Side-chain swaps in an antibody Fv against a thioesterase domain-containing protein

The target is a thioesterase domain-containing protein: MTNPEILRYTQETGDFSRMLESIPYARFIGLECERFGDDLIFRLPKKEENLGNPILPAIHGGVIGGFMELSAVIYLMMSQETLRMPRIVDFSLDYLRAGLNRETFAECQLTRQGNRVANVMITAWQKSRSQPIATARAHFLLAD

The starting Fv, numbered sequentially along each chain, is: VH: QVQLQESGPGLVKPSETLSLTCTVSGFTISSHNWHWVRQAPGKGLEWLGVIDEAGEPFYNTPFTSRLTISVDTSKNQFSLKLSSVTAADTAVYYCARSKSGAFDHWGQGTLVTVSS VL: EIVLTQSPDFQSVTPKEKVTITCRASQSIRLRLHWYQQKPDQSPKLLIKHANELESGIPSRFSGSGSGTDFTLTINSLEAEDAATYYCQQSESKPWTFGQGTKLEIK

Computed backbone of the complex, before any changes:
Amino acid sequence: MTNPEILRYTQETGDFSRMLESIPYARFIGLECERFGDDLIFRLPKKEENLGNPILPAIHGGVIGGFMELSAVIYLMMSQETLRMPRIVDFSLDYLRAGLNRETFAECQLTRQGNRVANVMITAWQKSRSQPIATARAHFLLAD
Amino acid sequence: QVQLQESGPGLVKPSETLSLTCTVSGFTISSHNWHWVRQAPGKGLEWLGVIDEAGEPFYNTPFTSRLTISVDTSKNQFSLKLSSVTAADTAVYYCARSKSGAFDHWGQGTLVTVSS
Amino acid sequence: EIVLTQSPDFQSVTPKEKVTITCRASQSIRLRLHWYQQKPDQSPKLLIKHANELESGIPSRFSGSGSGTDFTLTINSLEAEDAATYYCQQSESKPWTFGQGTKLEIK
């Protein structure tokens, strides 16, 4: 569970460094996030430890999935402007093409918002936003 | 150590295009947000626009029809083109990097004069 | 667009005294306010980020405070080298904007 002080700091400053450092998996894969106005862009830097196929080379599919899932969680926490942690209850991922060993970006879009549920769509790409390597849908329960 | 350096012509004729390049050393350009900021003589700072780490530009409203910011990752450079310039575009032009909203690195600035 | 209004526009100050510069935002910018120092013929230099976080290498006589719409930069024992123009800048929403500047001179 993310420290409430770190979450509030991130919401108030738009500086994700403390939040990402506090999440072991984010640190492990090297997840980055920048806020520019209302837009969030998530970045997975080129990192040899993230490879699943070192010969091709290609990023591990589980790393792509974890990157997109964690991006959706962070996005939702920032868009809800609350201290409560959303709980993912469903995650559907379509791999469209291999993630090569290069930086990867993701963006999120809130597609549904209810009192207790939220749906987020995630698009990941490397070269061009118009040629995604994966798309995903995440369904959340919002804690009371 | 990160360094930014602006380069380009210091004199541009009215109605022509102002073109500047920022050369970045010490960082790979694709990892941060890169901005152009200008300052007319004796005036304050004016934000022109940005190219983000995903390669998407955003321009300040007065400049949306005239400004192009682009990146050349192979040369570790990003550039500014401002078309149809007038004397009002005479300024010192700075390139800058932002991290978490703050401009933590600036170029030295280059004066561009728009004159016949 | 978020307008930042600094006060005062100009201030002449005696060395060793405390200086306070304010920045008021036209709407809440939370803590997304940053302070810069610009000496004549030089580039701006980041002093304070996120309203109150001192940038590495900046003397501890500089501090920032405030949140929401009202922010203050404080120089707690003015040195001669602090003669400069000071700007606030917001990163809450596009376009990013600067205050009009506050020029500080030494008496």

All structures and binding effects described here are computed, not measured.

What does VH D52T + VL R32H do? The pair is predicted to improve binding, making this candidate the incumbent, the design that further swaps build on. VL Arg32 sits near the like-charged target Arg35, whereas histidine hydrogen-bonds to it and to the backbone of target Glu12, Thr13 and Gly14. VH Thr52 lies against target Ile41, as the aspartate does. Reduced repulsion may contribute, though neither swap is tested alone.

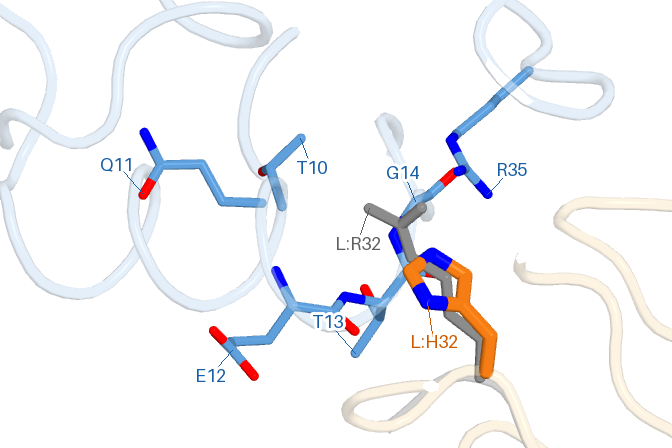
VL R32H, with the old side chain in gray, the new one in orange, and target residues including Glu12, Thr13 and Arg35 in blue. The close-ups each come from a single predicted structure, whose polar contacts are dashed; the text counts only contacts that most of the models share.

How does VH S100G + VL R30K fare? It is predicted to bind far more weakly, so the incumbent stays. Glycine keeps the backbone hydrogen bond to target Glu34 but loses serine's packing against target Asp15. Lysine only grazes target Gln11 and Glu12, both of which arginine engages. Loosening both spots at once may be too much for this design.

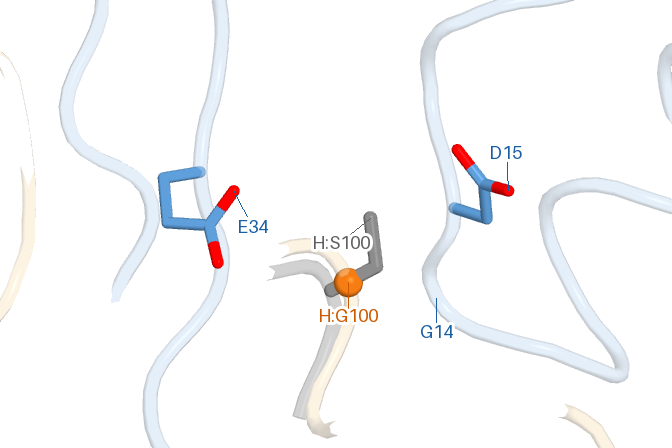
VH S100G beside target Gly14, Asp15 and Glu34.

What about two aromatics, VH S98Y + VL K94W? They are expected to hurt and are dropped. Tyrosine adds contacts along target Glu34 to Phe36, but tryptophan gives up lysine's salt bridge to target Asp39 and its close fit against target Phe36 and Gly37. VH Trp47 and Val50 also lose their packing on that phenylalanine, suggesting that the added bulk disturbs its seating.

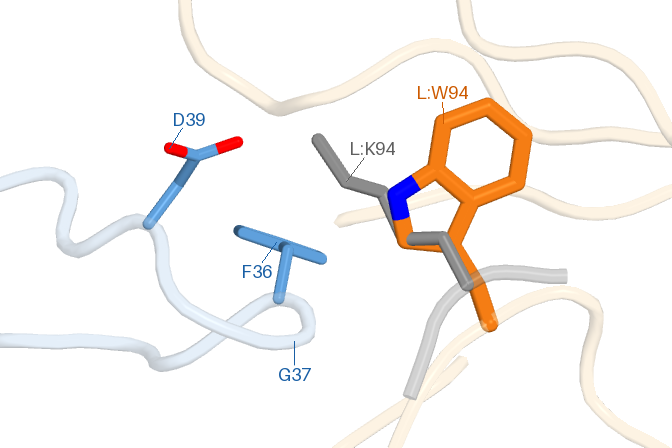
VL K94W beside target Phe36, Gly37 and Asp39.

What follows from VH E53M + VL H32R? This candidate is predicted to bind more tightly and becomes the incumbent. VH Glu53 lies near the like-charged target Glu32, while neutral methionine spreads across target Glu34, Ile41, Arg43 and Phe105. The restored VL Arg32 bonds to the backbone of target Gln11 and Glu12, and VH Ser100 and VL His50 gain hydrogen bonds to target Asp15. Methionine plausibly suits its partly hydrophobic patch, but the swaps share the result.

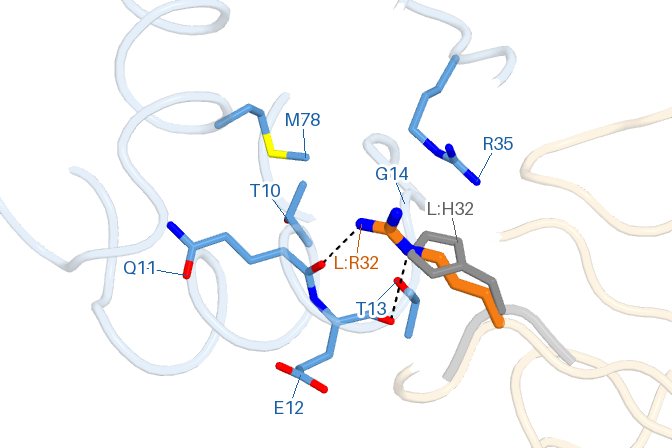
VL H32R beside target Gln11, Glu12, Thr13 and Arg35.

Does VH T28N + VH K99E matter? Predicted binding is essentially unchanged, and neither swap is kept. VH residue 28 only brushes the target in either form. Glutamate at VH 99 puts a negative charge near target Glu34, with no evident net cost.

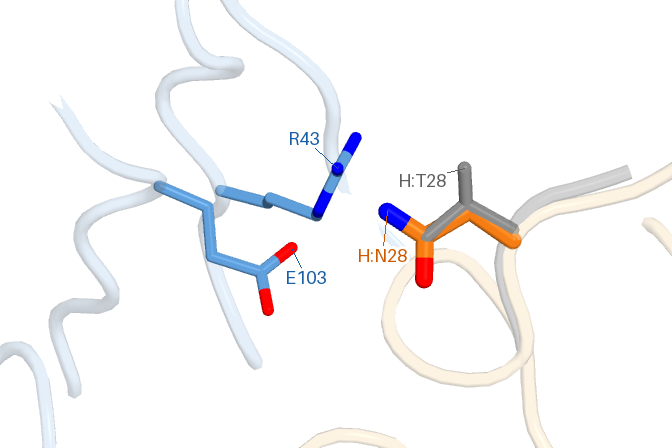
VH T28N beside target Arg43 and Glu103.

How about VH S98K + VL S91W + VL E92R? The trio is predicted to destabilize the complex greatly and is discarded. VL Ser91 and Glu92 both make backbone hydrogen bonds to target Arg35. These vanish, replaced by tryptophan packing against target Gly14 and Arg35 and an arginine salt bridge to target Asp38. VH Lys98 remains peripheral, and VH Trp47 loses its packing against target Phe36. The larger side chains may shift the VL loop out of place.

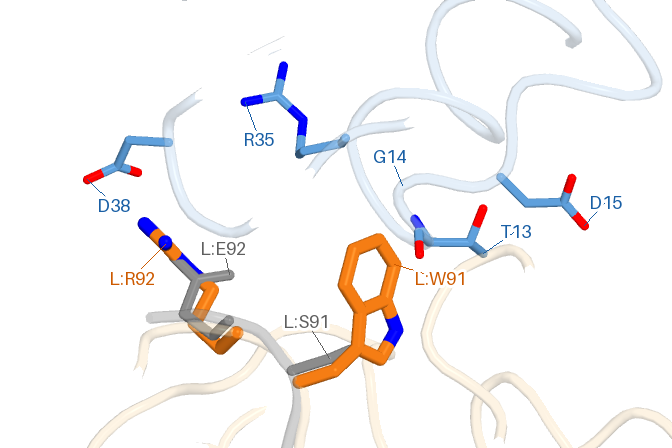
VL S91W + VL E92R beside target Gly14, Arg35 and Asp38.

What comes of VH S31K + VH N33S + VL K94I? The set is computed to be neutral, leaving the incumbent in place. VH Lys31 leans on target Arg43, and VH Ser33 bonds to target Glu34 and touches target Phe36. Isoleucine stays against that ring but cannot keep lysine's salt bridge to target Asp39. Gains and losses may cancel.

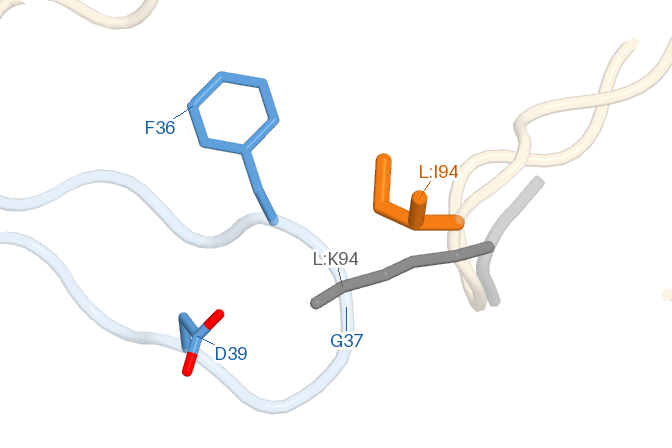
VL K94I beside target Phe36, Gly37 and Asp39.

Where does VH S30T + VH F58Y land? It is predicted to bind about as well as the incumbent, which stays. Threonine preserves the hydrogen bond to target Glu103 and adds packing there, while a backbone bond to target Arg43 goes. Tyrosine meets target Phe36 as phenylalanine does, so its hydroxyl appears to add little.

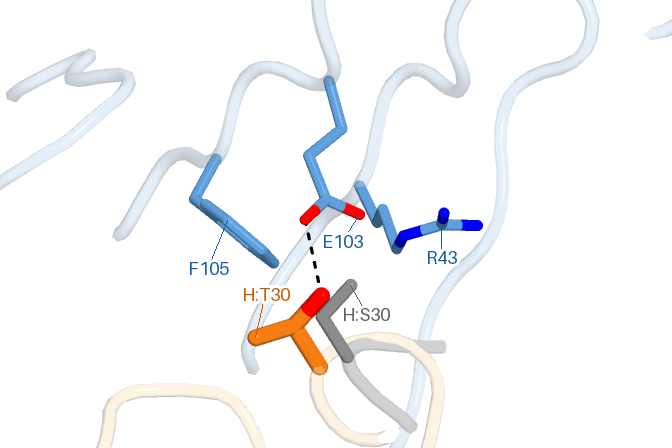
VH S30T beside target Arg43, Glu103 and Phe105.

And VH S30T + VH S100G? No real change in binding is expected, and the pair is set aside. Threonine now holds both target Glu103 and Arg43. Glycine sheds serine's contacts with target Asp15 but retains the backbone bond to target Glu34, which needs no side chain. Glycine here is therefore not always costly.

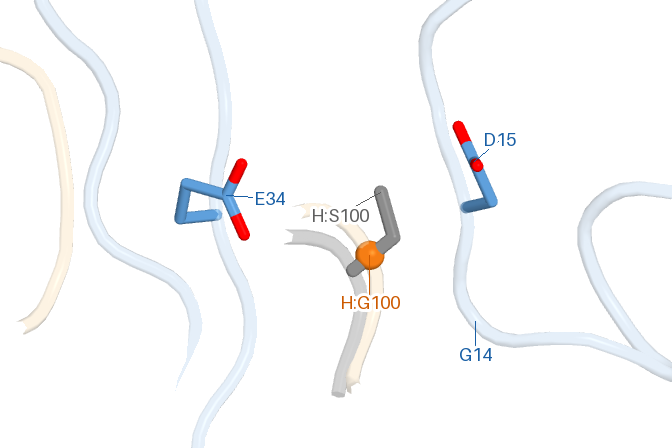
VH S100G beside target Gly14, Asp15 and Glu34.

What happens with VH N33F + VH W34K + VH T52D? The combination is predicted to stabilize the complex and takes over as incumbent. Where asparagine hardly reaches the target, VH Phe33 rests against target Glu34, Phe36 and Ile41. VH Lys99 also gains a salt bridge to target Glu34. VH Asp52 loosens its contact with target Ile41, and VH residue 34 has no steady target contact either way. The new ring filling a hydrophobic gap is a plausible explanation, though no candidate isolates it.

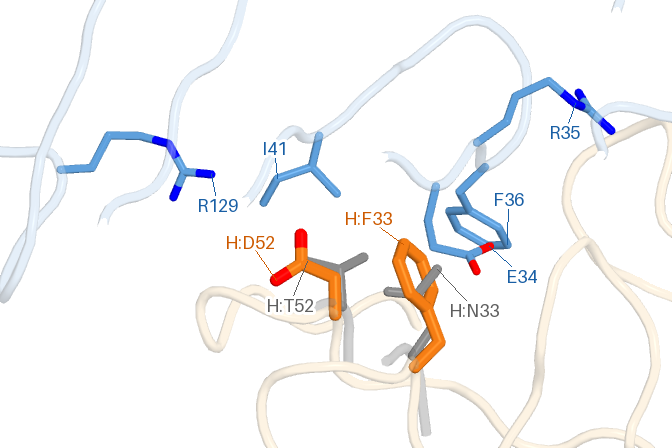
VH N33F + VH T52D beside target Glu34, Phe36, Ile41 and Arg129.

Does VH S100G + VL R32Y + VL E92Q shift the balance? It is expected neither to help nor to hurt, and is not adopted. Tyrosine removes the positive charge beside target Arg35 and bonds to the backbone of target Gln11 and Gly14. Glutamine preserves the backbone bond to target Arg35. Meanwhile, VH residue 100 and VL His50 lose their hydrogen bonds to target Asp15, perhaps offsetting any gain.

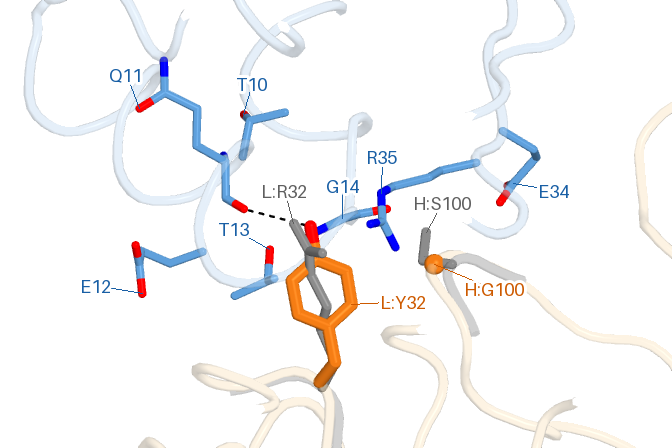
VL R32Y + VH S100G beside target Gln11, Gly14, Glu34 and Arg35.

What of VH K99H + VL S91L? Computed binding stays level, so the incumbent remains. Histidine replaces lysine's salt bridge to target Glu34 with a hydrogen bond. Leucine, unlike the earlier tryptophan, keeps the backbone bond to target Arg35, which may be why it is tolerated.

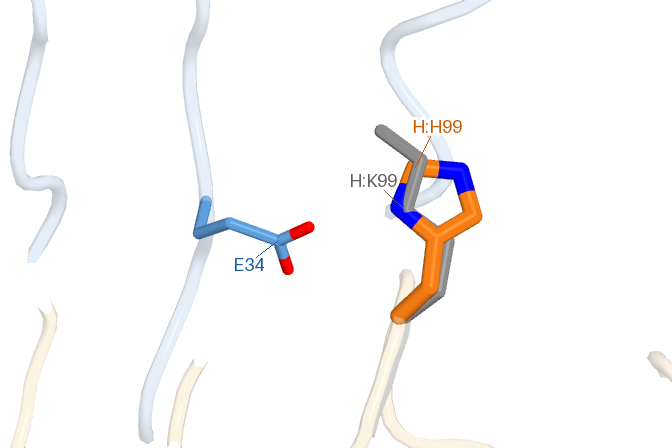
VH K99H beside target Glu34.

How does VH S31T + VL R32A compare? It is predicted to bind much the same and is not carried forward. VH residue 31 stays at the fringe. Alanine forfeits arginine's bonds to the backbone of target Gln11 and Glu12, but VL Glu92 gains a salt bridge to target Arg35. The benefits of VL Arg32 may be roughly balanced by its awkwardly placed charge.

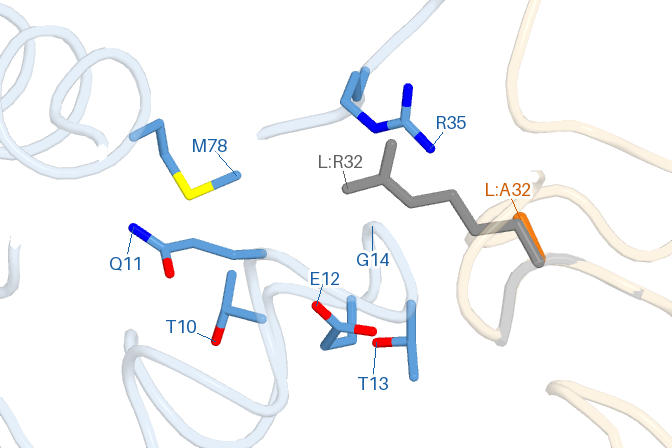
VL R32A beside target Gln11, Glu12, Thr13 and Arg35.

What is the effect of VH K99D + VL R30K? Little difference in binding is predicted, and the incumbent holds. Lysine preserves arginine's packing against target Glu12 and its salt bridge to target Glu81. Aspartate turns the salt bridge with target Glu34 into a meeting of like charges. A new bridge between VL Glu92 and target Arg35 may compensate.

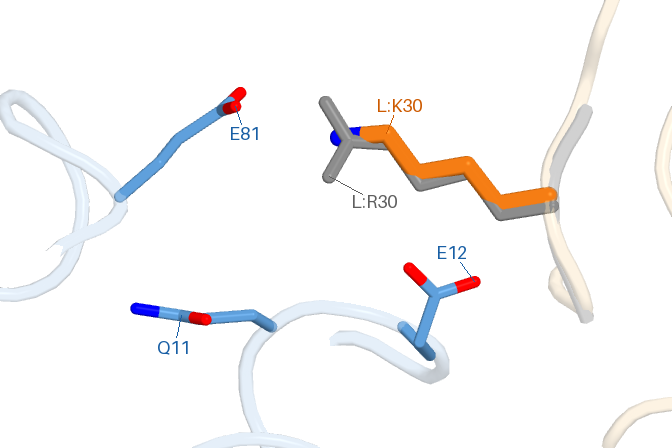
VL R30K beside target Gln11, Glu12 and Glu81.

What do two histidines, VH K99H + VL R30H, bring? They are computed to be neutral and are left behind. VH His99 hydrogen-bonds to target Glu34. VL His30 still touches target Glu12 but lacks arginine's links to target Gln11 and Glu81. Elsewhere VH Asp52 pairs with target Arg129, possibly making up the difference.

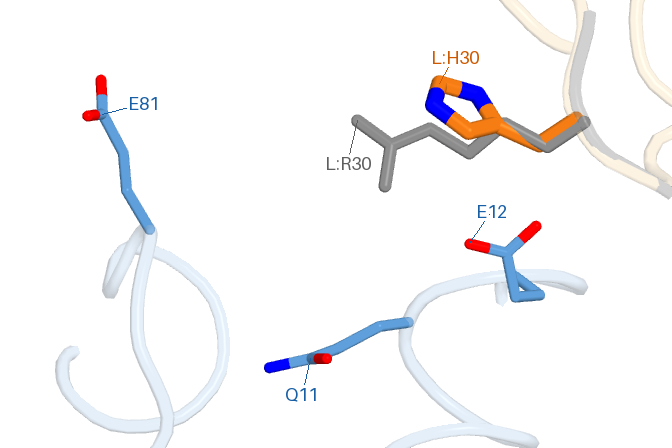
VL R30H beside target Gln11, Glu12 and Glu81.

How does VL E53F + VL S91Q turn out? Predicted binding holds steady, and so does the incumbent. Phenylalanine abandons glutamate's hydrogen bond to target Tyr9 and salt bridge to target Arg18. Glutamine keeps the backbone bond to target Arg35 and adds side-chain bonds to that residue and the backbone of target Thr13. One polar network may be standing in for another.

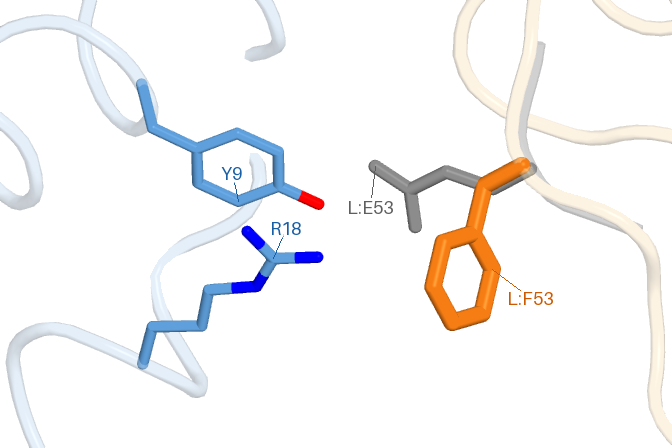
VL E53F beside target Tyr9 and Arg18.

And VH S100A + VL R30K? The pair is expected to leave binding about where it is and is not kept. Alanine still sits against target Asp15, without serine's hydrogen bond, and lysine holds target Glu12 and Glu81. These surviving contacts may explain the contrast with VH S100G + VL R30K, although that candidate comes from a different incumbent.

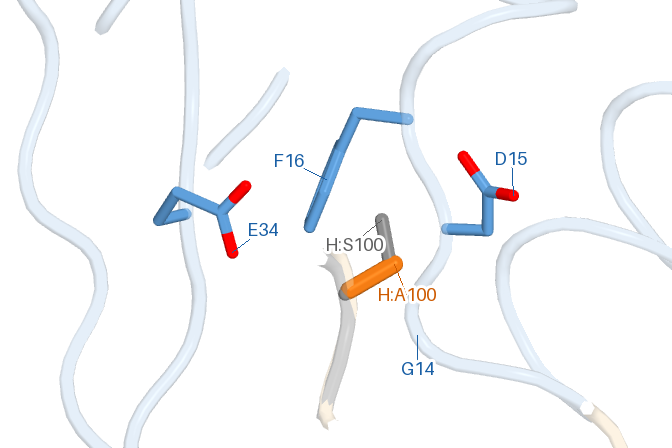
VH S100A beside target Asp15, Phe16 and Glu34.

The best design overall differs from the start by VH N33F + VH W34K + VH E53M, since both of the first swaps end up reversed. It is predicted to bind far more tightly than the starting Fv.

Its sequence is: VH: QVQLQESGPGLVKPSETLSLTCTVSGFTISSHFKHWVRQAPGKGLEWLGVIDMAGEPFYNTPFTSRLTISVDTSKNQFSLKLSSVTAADTAVYYCARSKSGAFDHWGQGTLVTVSS VL: EIVLTQSPDFQSVTPKEKVTITCRASQSIRLRLHWYQQKPDQSPKLLIKHANELESGIPSRFSGSGSGTDFTLTINSLEAEDAATYYCQQSESKPWTFGQGTKLEIK

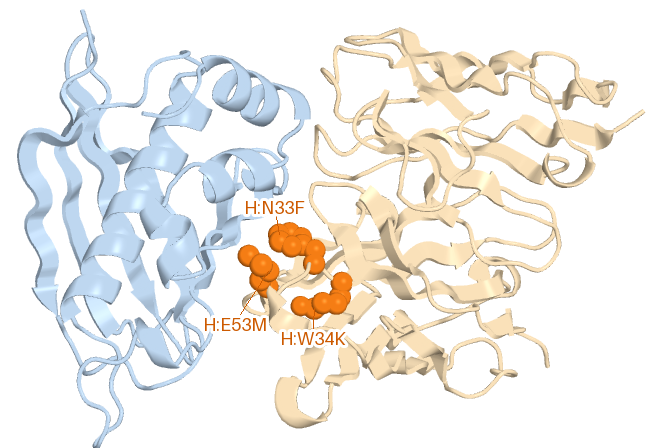
The whole final complex, with the target in pale blue, the binder in pale orange and side chains that differ from the start as orange spheres.

Against this target, the predictions favor hydrophobic coverage of the strands. VH Phe33, Trp47, Val50 and Phe58 join VL Lys94 and Trp96 around target Phe36, while VH Met53 covers target Ile41. An aromatic at VH 33 and a flexible, uncharged side chain at VH 53 look preferable, though both arrive alongside other swaps.

Around that core, the predictions favor keeping the backbone bonds from VL 91 and 92 to target Arg35, and accept small residues at VH 100 that retain the backbone bond to target Glu34. VH 99, VL 30 and VL 32 tolerate varied side chains in most combinations tried. The changes to avoid are bulky combinations at VH 98 with VL 91, 92 or 94, which are modelled to disturb packing around target Phe36, and swaps that thin the contacts of VH 100 and VL 30 together.